The target was a DivIVA family protein from Fictibacillus.

Target sequence: MKYFTVEEANQLIPVISKELEELQALQRSFAQFYDELERVKKSDNPPDDHFFQLESNLDLMEHEAQARIQAIHSLGVELKDIYDGLVDFPAIIDDEEVLLTWRQGEPTVVYYYPSHEYEAKSRALWN

Starting minibinder sequence: SRRRLREAEALFDELNDMVFEAVASDDVGEEMQRLLRRIVEGIQELFARVDRLLAEDPDDDEIQELKRVAQRLEMYFILNAAGKRQ

Structure prediction before any mutation:
């Protein structure tokens, strides 16, 4: 487990912000291609080339999203919310484990809360 | 094969429970509710496919296809379910 100072967390914001923007762009494209694939599956005679292209693009988007999520996690950072742009950094303040919280658009980390409260609330599909 | 199919079904159940909690919340916006309902529809289709395969003797390729579709739906949820965790 890596623990961050506020200064260390702030230094990663530009890198994390870039990855987060890429994930948000993937979110928009993925939704569009996913909806189109579901529509094509319901047609009686879908074009083979179109179906194959949709499947291939979705596979690539899944792999890219997984890689970008893993890149953020490999920094020791927790990606709380892709859509709203929320990121947590494990830290220790006054001998207590806390989470430093950064929201997309803020130039620095602004606040924190005890990590046990966050973990109880933040069950997500990915850990 | 039937054991592997039941294991895949358990993954669908977990995803369905997470989505139901999100859809049931009065705090989510209308756009997020529409998105989550679309995901619920995808899950219901997966359960229907499981029911058909349980009535037949599914092979490993059919089970792997179900897992692939479930993983794609999970990624869709991960990328899009952010607003409910305010």
């Amino acid at each position: 487990m890596k623990y961050f100072t506020v200064e260390e967390a702030n230094q990663l914001i530009p890198v994390i912000s870039k990855e987060l923007e890429e994930l948000q762009a993937l979110q928009r494209s993925f939704a569009q291609f996913y909806d189109e694939l579901e529509r094509v599956k319901k047609s009686d005679n879908p074009p083979d080339d179109h179906f194959f292209q949709l499947e291939s693009n979705l596979d690539l988007m899944e792999h890219e999203a997984q890689a970008r999520i893993q890149a953020i996690h490999s920094l020791g950072v927790e990606l709380k919310d892709i859509y709203d742009g929320l990121v947590d950094f494990p830290a220790i303040i006054d001998d207590e484990e806390v989470l430093l919280t950064w929201r997309q658009g803020e130039p620095t980390v602004v606040y924190y809360y005890p990590s046990h409260e966050y973990e109880a609330k933040s069950r997500a599909l990915w850990n | 094969s039937r054991r592997r199919l039941r294991e895949a079904e358990a993954l669908f159940d977990e995803l369905n429970d997470m989505v139901f909690e999100a859809v049931a919340s009065d705090d989510v916006g209308e756009e997020m509710q529409r998105l989550l309902r679309r995901i619920v529809e995808g899950i219901q289709e997966l359960f229907a496919r499981v029911d058909r395969l349980l009535a037949e003797d599914p092979d490993d390729d059919e089970i792997q296809e179900l897992k692939r579709v479930a993983q794609r739906l999970e990624m869709y949820f991960i990328l899009n379910a952010a607003g409910k965790r305010q």

Nothing was measured in a lab: the structures and every outcome are a model's predictions.

The first design changed the binder's I to Q at position 78 and Q to N at position 86, and it ranked lower than the start, which remained the parent. I78, on helix 3, had rested against target W126, while Q86 in the tail only grazed target R103. The model could not place the variant reliably. A polar amide may be a poor partner for tryptophan, though the two substitutions were not separated.

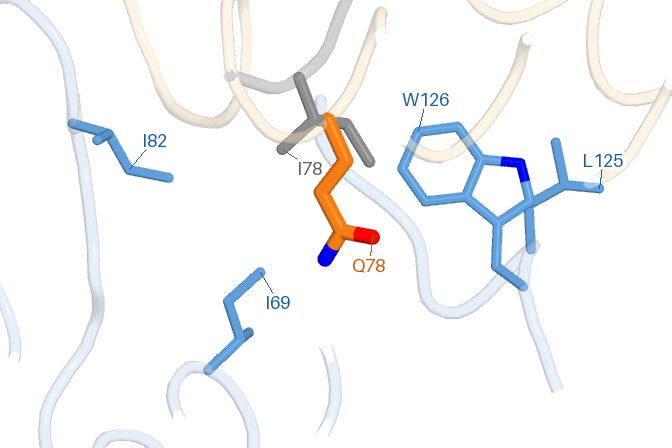
I to Q at position 78 near target I69, I82, L125 and W126, with the old side chain gray, the new one orange and the target's residues blue. These views use one predicted model apiece and draw its polar contacts as dashes; a bond that most other predictions lack is treated as absent in the text.

With M to R at position 18 and R to L at position 85, predicted binding was greatly improved, and this design became the parent. M18 on helix 1 had touched target L125, but neither R18 nor the tail's L85 held a steady contact. The binder shifted, bringing its L35 against target Y83 and its K84 into a salt bridge with target D84, while its E65 came close to the like-charged target E55. Binder R72 lost its bridge to E55, and I78 left target W126. These contacts do not show which substitution helped.

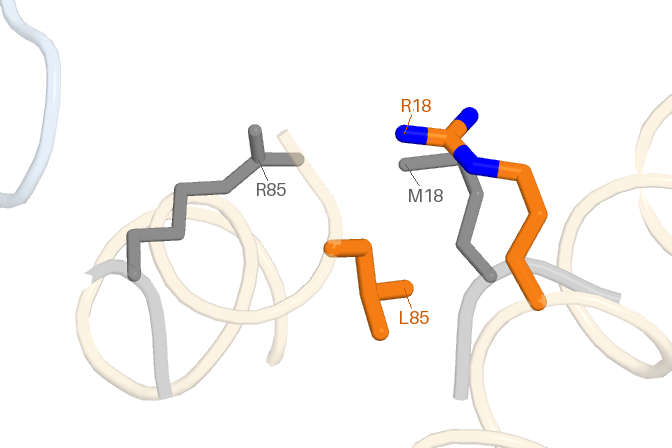
R to L at position 85 and M to R at position 18, with the old binder laid onto the new pose.

A design carrying E to K at position 41 and R to W at position 72 ranked far lower than the parent. R72 on helix 3 had lain against target Y34 and L58 and formed salt bridges with target D59 and E62, whereas E41 on helix 2 only brushed target K42. No dependable pose emerged. Losing the bridges could have hurt, as could placing a new lysine near the target's lysine.

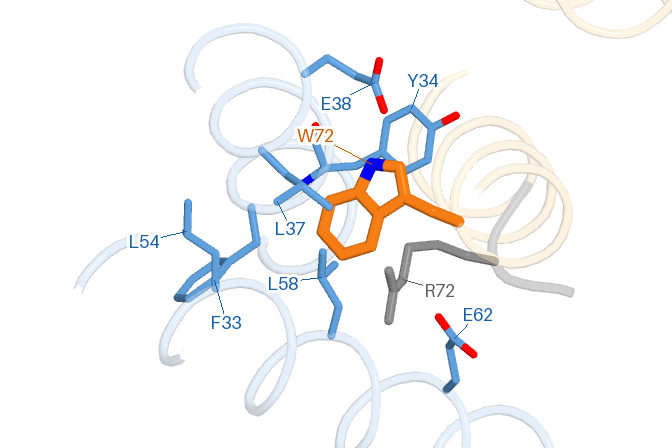
R to W at position 72, laid onto the parent's pose, near target Y34, L37, L58 and E62.

Substituting I to M at position 78 and L to Y at position 79 gave a design predicted to bind far worse. Binder L79 had nestled among target Q27, F30 and I82, while I78 now made only glancing contact with target I69 and I82. The variant's placement was uncertain, but one plausible reading is that a bulky, hydroxyl-bearing ring did not fit where leucine had.

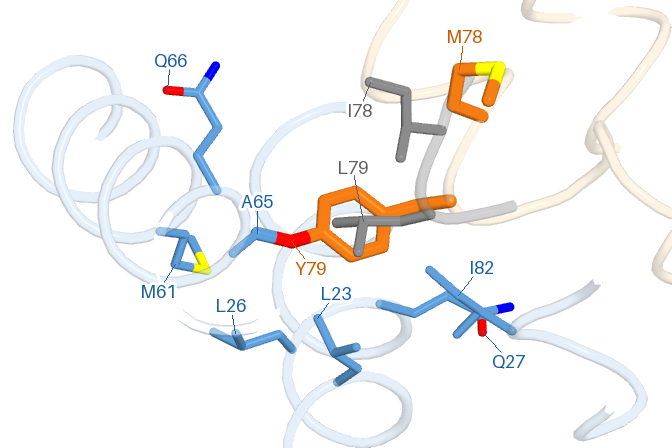
L to Y at position 79 and I to M at position 78, among target L23, Q27, A65, Q66 and I82.

Next came L to M at position 35 and L to V at position 79, and predicted binding was sharply reduced. In the parent, L35 on helix 2 leaned on target Y83, and L79 reached target Q27, F30 and I82. The model found no convincing arrangement for the variant. Valine is hydrophobic but shorter than leucine and less suited to a helix, so it may have underfilled the site, although the methionine could share the blame.

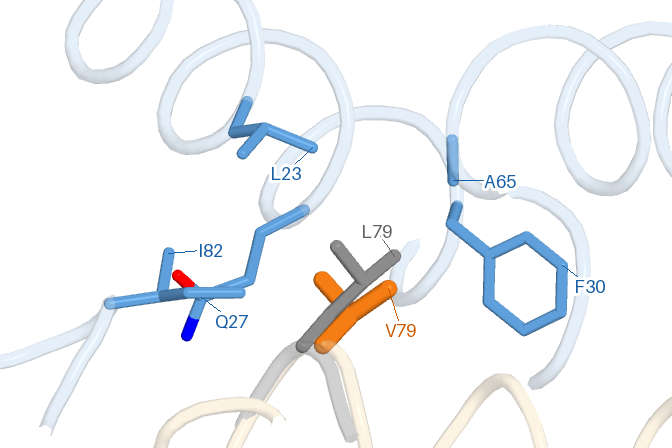
L to V at position 79, with target L23, Q27, F30, A65 and I82.

Pairing E to N at position 65 with L to R at position 79 made the design far less likely to bind, by the model. It removed an acid from beside target E55, but also put a charge where leucine had met target F30 and I82. No trustworthy pose was available to inspect. Larger, smaller and charged replacements had now all accompanied large losses, which suggests that position 79 suited leucine, though none was tested alone.

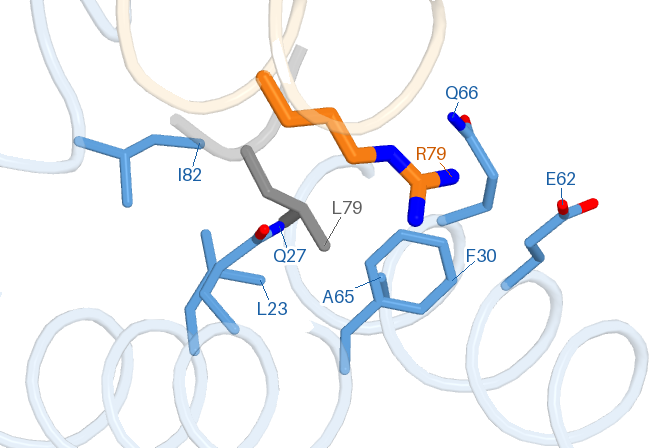
L to R at position 79, surrounded by target L23, Q27, F30, E62 and I82.

The design with E to Y at position 65 and K to L at position 67 ranked higher, and both substitutions were carried forward. On helix 3, E65 had faced target E55 with the same charge; Y65 lay against that glutamate and hydrogen-bonded to it. Binder R72 also regained its bridge to target E55 while giving up target E62. Position 67 had no lasting contact before or after, so trading repulsion for a hydrogen bond is the likelier explanation, though an effect of L67 cannot be excluded.

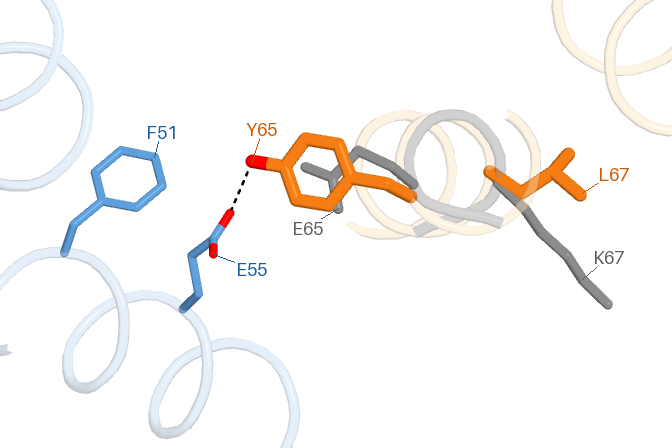
E to Y at position 65 and K to L at position 67, with target F51 and E55.

Changing M to F at position 75 and Y to H at position 76 greatly reduced predicted binding. These helix 3 neighbours had shared target F30, with M75 also reaching target E62, A65 and Q66, and Y76 covering target A31 and Y34. The variant could not be positioned with confidence. A rigid phenylalanine may have fitted less well than flexible methionine, and histidine offers a smaller, more polar ring than tyrosine.

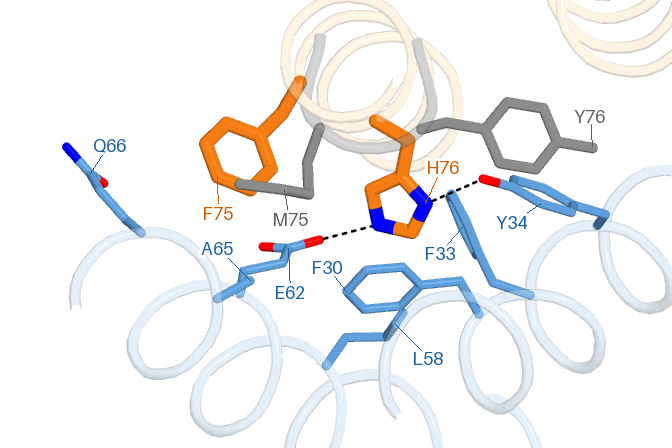
Y to H at position 76 and M to F at position 75, facing target F30, Y34, E62, A65 and Q66.

With R to D at position 72 and Q to D at position 86, the design was predicted to bind far worse. R72 had stretched along target Y34, L37 and L58 and paired with target E55 and D59. Of these contacts, D72 kept only L58, and it set a negative charge near target D59 and E62. The binder shifted, losing its packing on target Y83 and the bridge from its R38 to target D35. Position 86 was peripheral in both poses, so repulsion at the acidic patch was the probable cause.

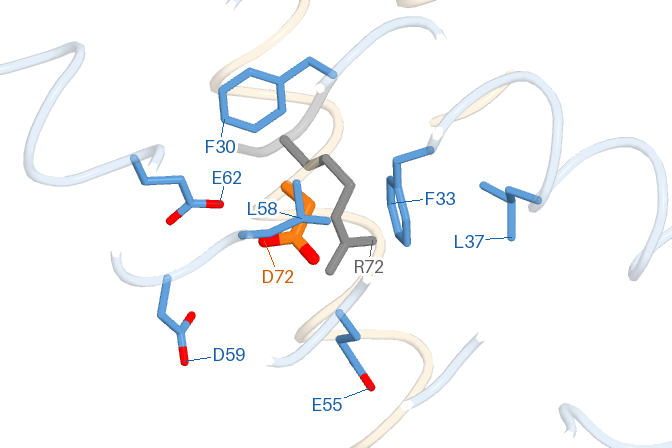
R to D at position 72, near target L37, E55, L58, D59 and E62.

After E to A at position 41 and Q to R at position 71, predicted binding was essentially unchanged, and the parent was kept. Position 41 had no stable contact in either form. On helix 3, R71 only skimmed target E62, as glutamine had, so the added positive charge appeared to contribute little.

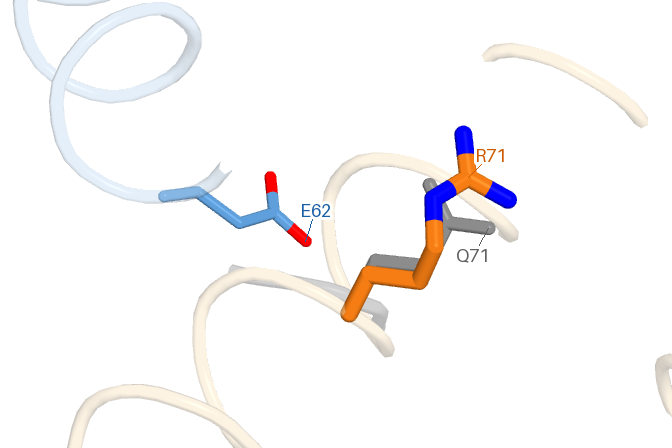
Q to R at position 71, beside target E62.

A design combining R to F at position 38 with Q to L at position 86 ranked lower. R38 on helix 2 had formed a salt bridge with target D35. F38 spread over target Y34, D35 and E38, while position 86 remained in light contact only. The added packing may have been a poor exchange for a charge pair on such an acidic surface.

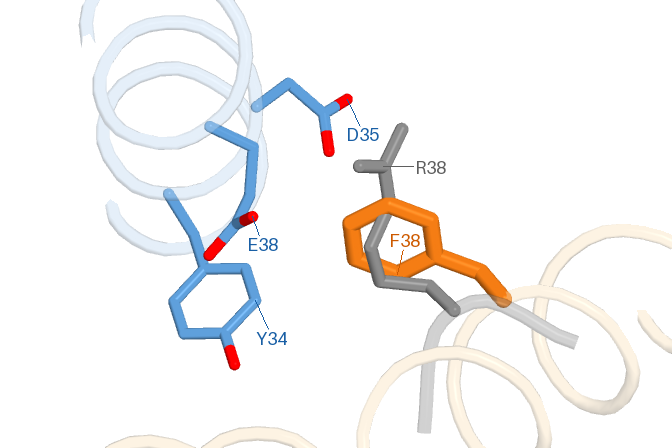
R to F at position 38, with target Y34, D35 and E38.

Substituting E to D at position 45 and N to E at position 80 reduced predicted binding. E45 on helix 2 had bridged to target K41, despite lying near target E38, and the shorter aspartate held no steady contact. N80 on helix 3 had hydrogen-bonded to target Q27, which E80 scarcely reached. The pose also moved, taking binder L35 from target Y83 to target Y34 and breaking the bridge from binder R38 to target D35. Either lost polar pairing at the substituted positions could have mattered.

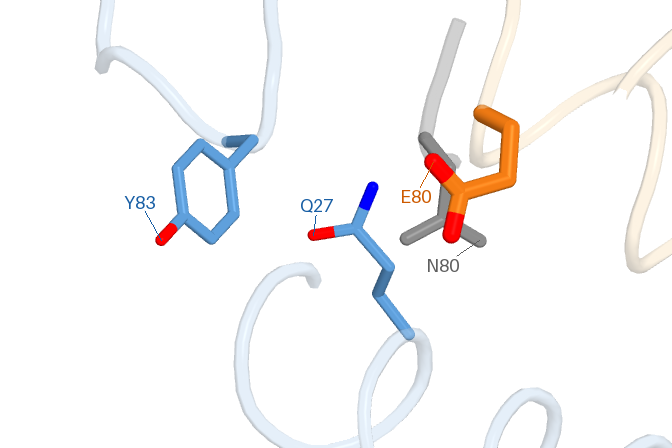
N to E at position 80, near target Q27 and Y83.

The next design, Q to K at position 71 with Y to L at position 76, was predicted to bind worse. K71 stayed at the fringe of target E62. L76 still met target F30 and Y34 but no longer covered target A31. Binder R68 and L73 gained packing on target E55 and Y34 respectively, while binder L35 left target Y83. Leucine may have been an incomplete stand-in for a broad aromatic ring.

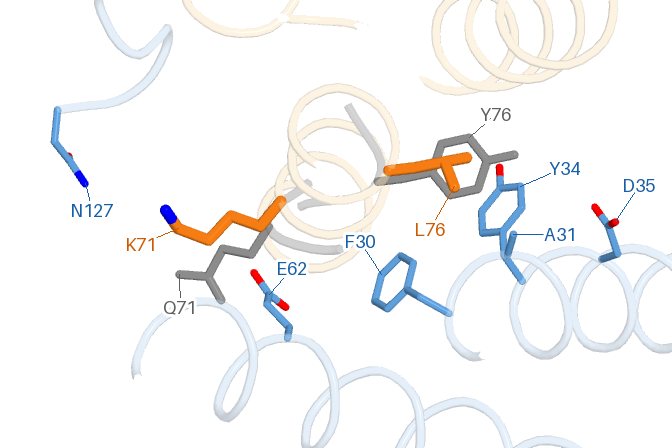
Y to L at position 76 and Q to K at position 71, with target F30, A31, Y34 and E62.

With R to M at position 18 and D to P at position 61, the design ranked far higher and became the parent. R18 had only grazed target L125, and neither the restored methionine nor position 61 held a steady contact. The binder settled into a different pose that engaged helix 1: N16 hydrogen-bonded to target Y34 and E38, and F20 lay against that tyrosine. Binder M32 and L35 left target Y83, and R38 lost its bridge to target D35. Proline near the start of helix 3, or methionine within the bundle, may have altered how the helices sat, but neither was isolated.

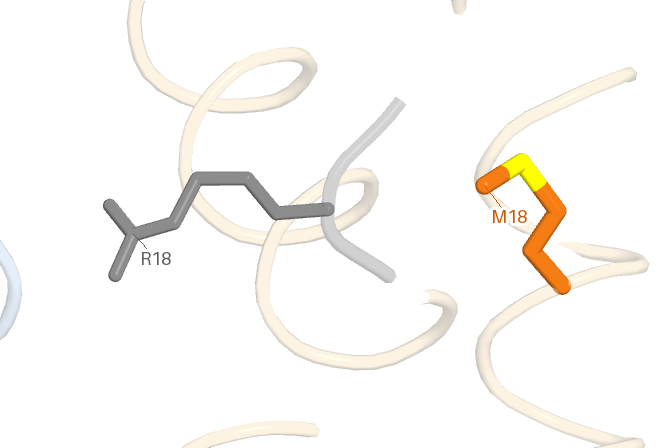
R to M at position 18, with the old binder laid onto the new pose.

Introducing R to W at position 72 and Q to A at position 86 left predicted binding about the same, and neither was retained. W72 gave up the salt bridges but kept the packing on target Y34, L37, E55 and L58, extended to target E62 and hydrogen-bonded to target D59. Position 86 stayed marginal. Broad packing apparently could replace charge here, so the earlier loss with tryptophan may have reflected its companion K41 or the different parent.

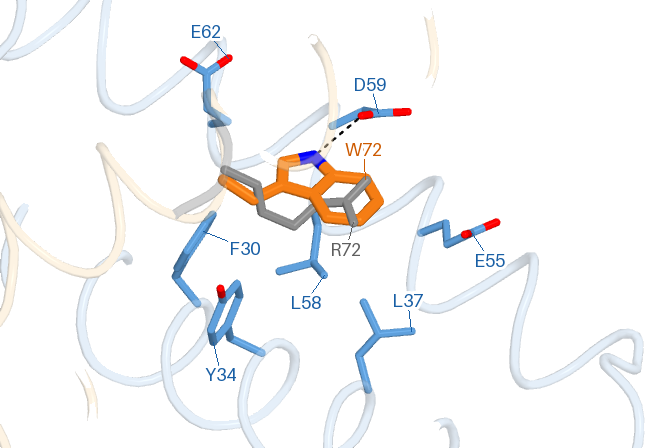
R to W at position 72, among target Y34, L37, E55, L58, D59 and E62.

The design bearing R to Y at position 68 and L to S at position 85 was far less likely to bind, by the model. R68 on helix 3 had formed a salt bridge with target D59; tyrosine hydrogen-bonded there instead and leaned on target E55. L85 had held target K121 through packing and a backbone hydrogen bond, and serine kept neither. Binder Y65 and R72 also lost packing on target E55, and R72 on target L37. The missing charge, the disturbed neighbours and the released tail could each have contributed.

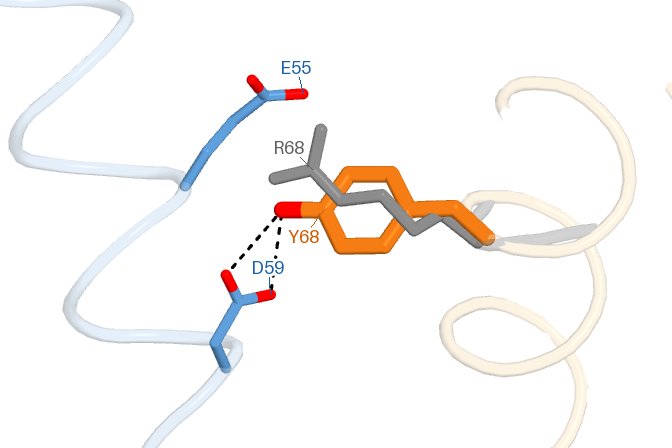
R to Y at position 68, beside target E55 and D59.

Changing V to D at position 28 and Q to R at position 71 gave a design that ranked about level with the parent, which stayed in place. Position 28, in a loop, had no steady contact either way. R71 did form a salt bridge with target E62 this time, but without evident benefit, perhaps because charge pairs at an interface's edge compete with water.

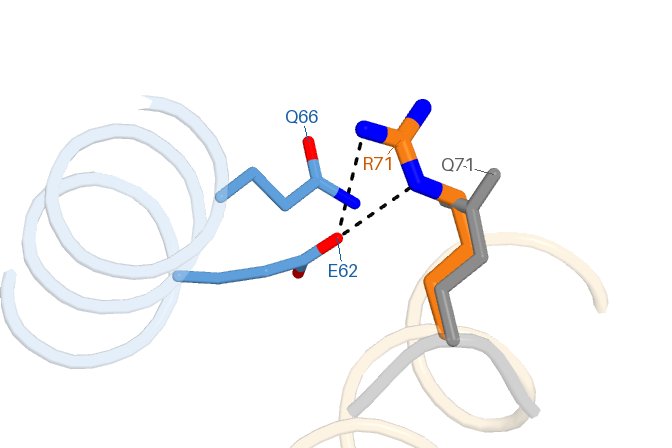
Q to R at position 71, with target E62 and Q66.

When F to L at position 20 was combined with Y to F at position 76, predicted binding was greatly reduced. F20 had covered target Y34 and E38, whereas L20 merely brushed target D35. F76 kept the ring's contacts with target F30, A31 and Y34 but lost the hydrogen bond to D35. The binder shifted, and its N16 and Y65 lost their hydrogen bonds to target E38 and E55 respectively. This design alone could not separate the two substitutions.

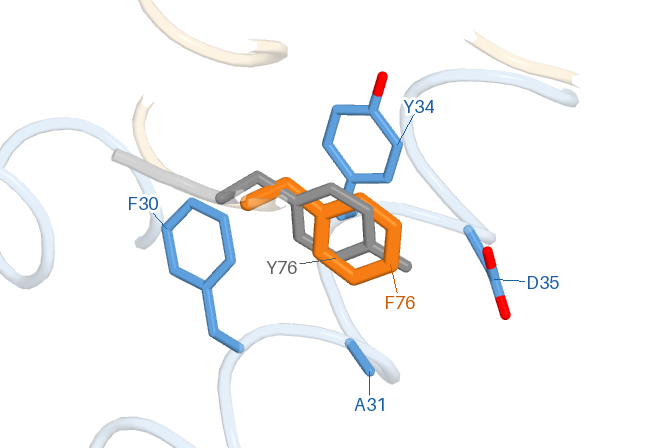
Y to F at position 76, facing target F30, A31, Y34 and D35.

A design with Y to F at position 76 and L to Q at position 85 ranked about the same as the parent and was not adopted. F76 again kept its packing without the bond to target D35. Q85 left target K121 and made a backbone hydrogen bond to target K80, while binder F77 came off target L125. The hydroxyl at position 76 therefore looked dispensable, pointing to the loss of F20 as the likelier cause of the preceding drop. Leucine at position 85 did not seem essential either.

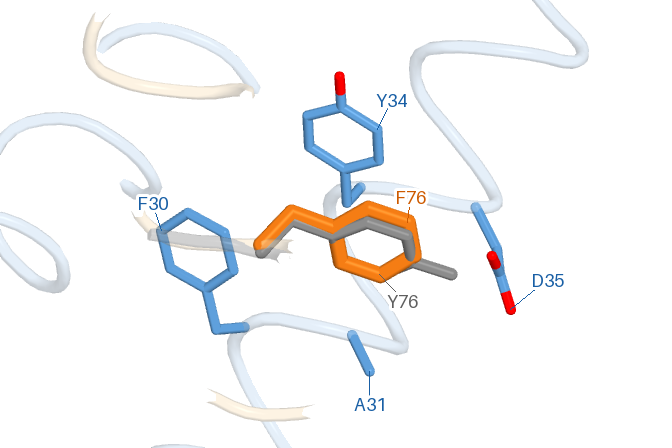
Y to F at position 76, with target F30, A31, Y34 and D35 alongside.

The best design overall was the parent formed by R to M at position 18 and D to P at position 61. It ranked far higher than the start, had a confidently predicted interface, and differed from the starting sequence by P61, Y65, L67 and L85.

Final sequence: SRRRLREAEALFDELNDMVFEAVASDDVGEEMQRLLRRIVEGIQELFARVDRLLAEDPDDPEIQYLLRVAQRLEMYFILNAAGKLQ

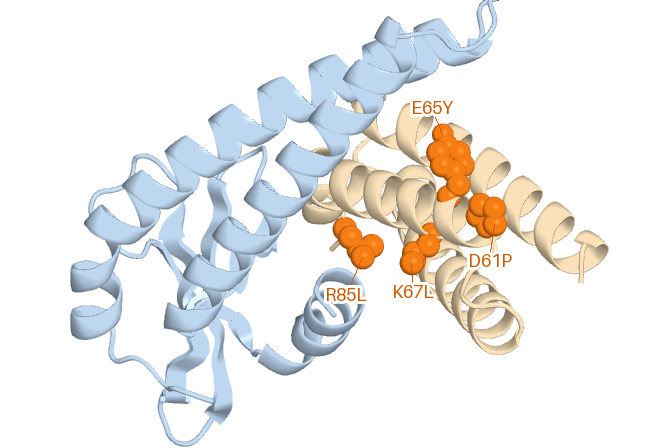
The whole final complex, with the target pale blue, the binder pale orange and the side chains that differ from the start as orange spheres.

The predictions favored a binder whose helix 3 matched both a hydrophobic patch and an acidic patch on the target. Around target F30, they favored leucine at position 79, flexible methionine at 75 and tyrosine or phenylalanine at 76, with N80 hydrogen-bonding to target Q27. Along target E55, D59 and E62, they favored a neutral hydrogen-bonding tyrosine at 65, arginine at 68, and a large side chain at 72 that could both pack and make polar contacts, meaning arginine or, in the final pose, tryptophan. Helix 1 supported that pose with N16 and an aromatic F20 against target Y34 and E38. The best design also carried M18 and P61, whose benefit, if any, was probably indirect.

The predictions disfavored acids facing the acidic patch, tyrosine, valine or arginine at 79, and leucine in place of the rings at 20 and 76, while extra positive charge at 71 brought no evident gain. Because every design changed two positions at once, these preferences remain inferences from paired substitutions.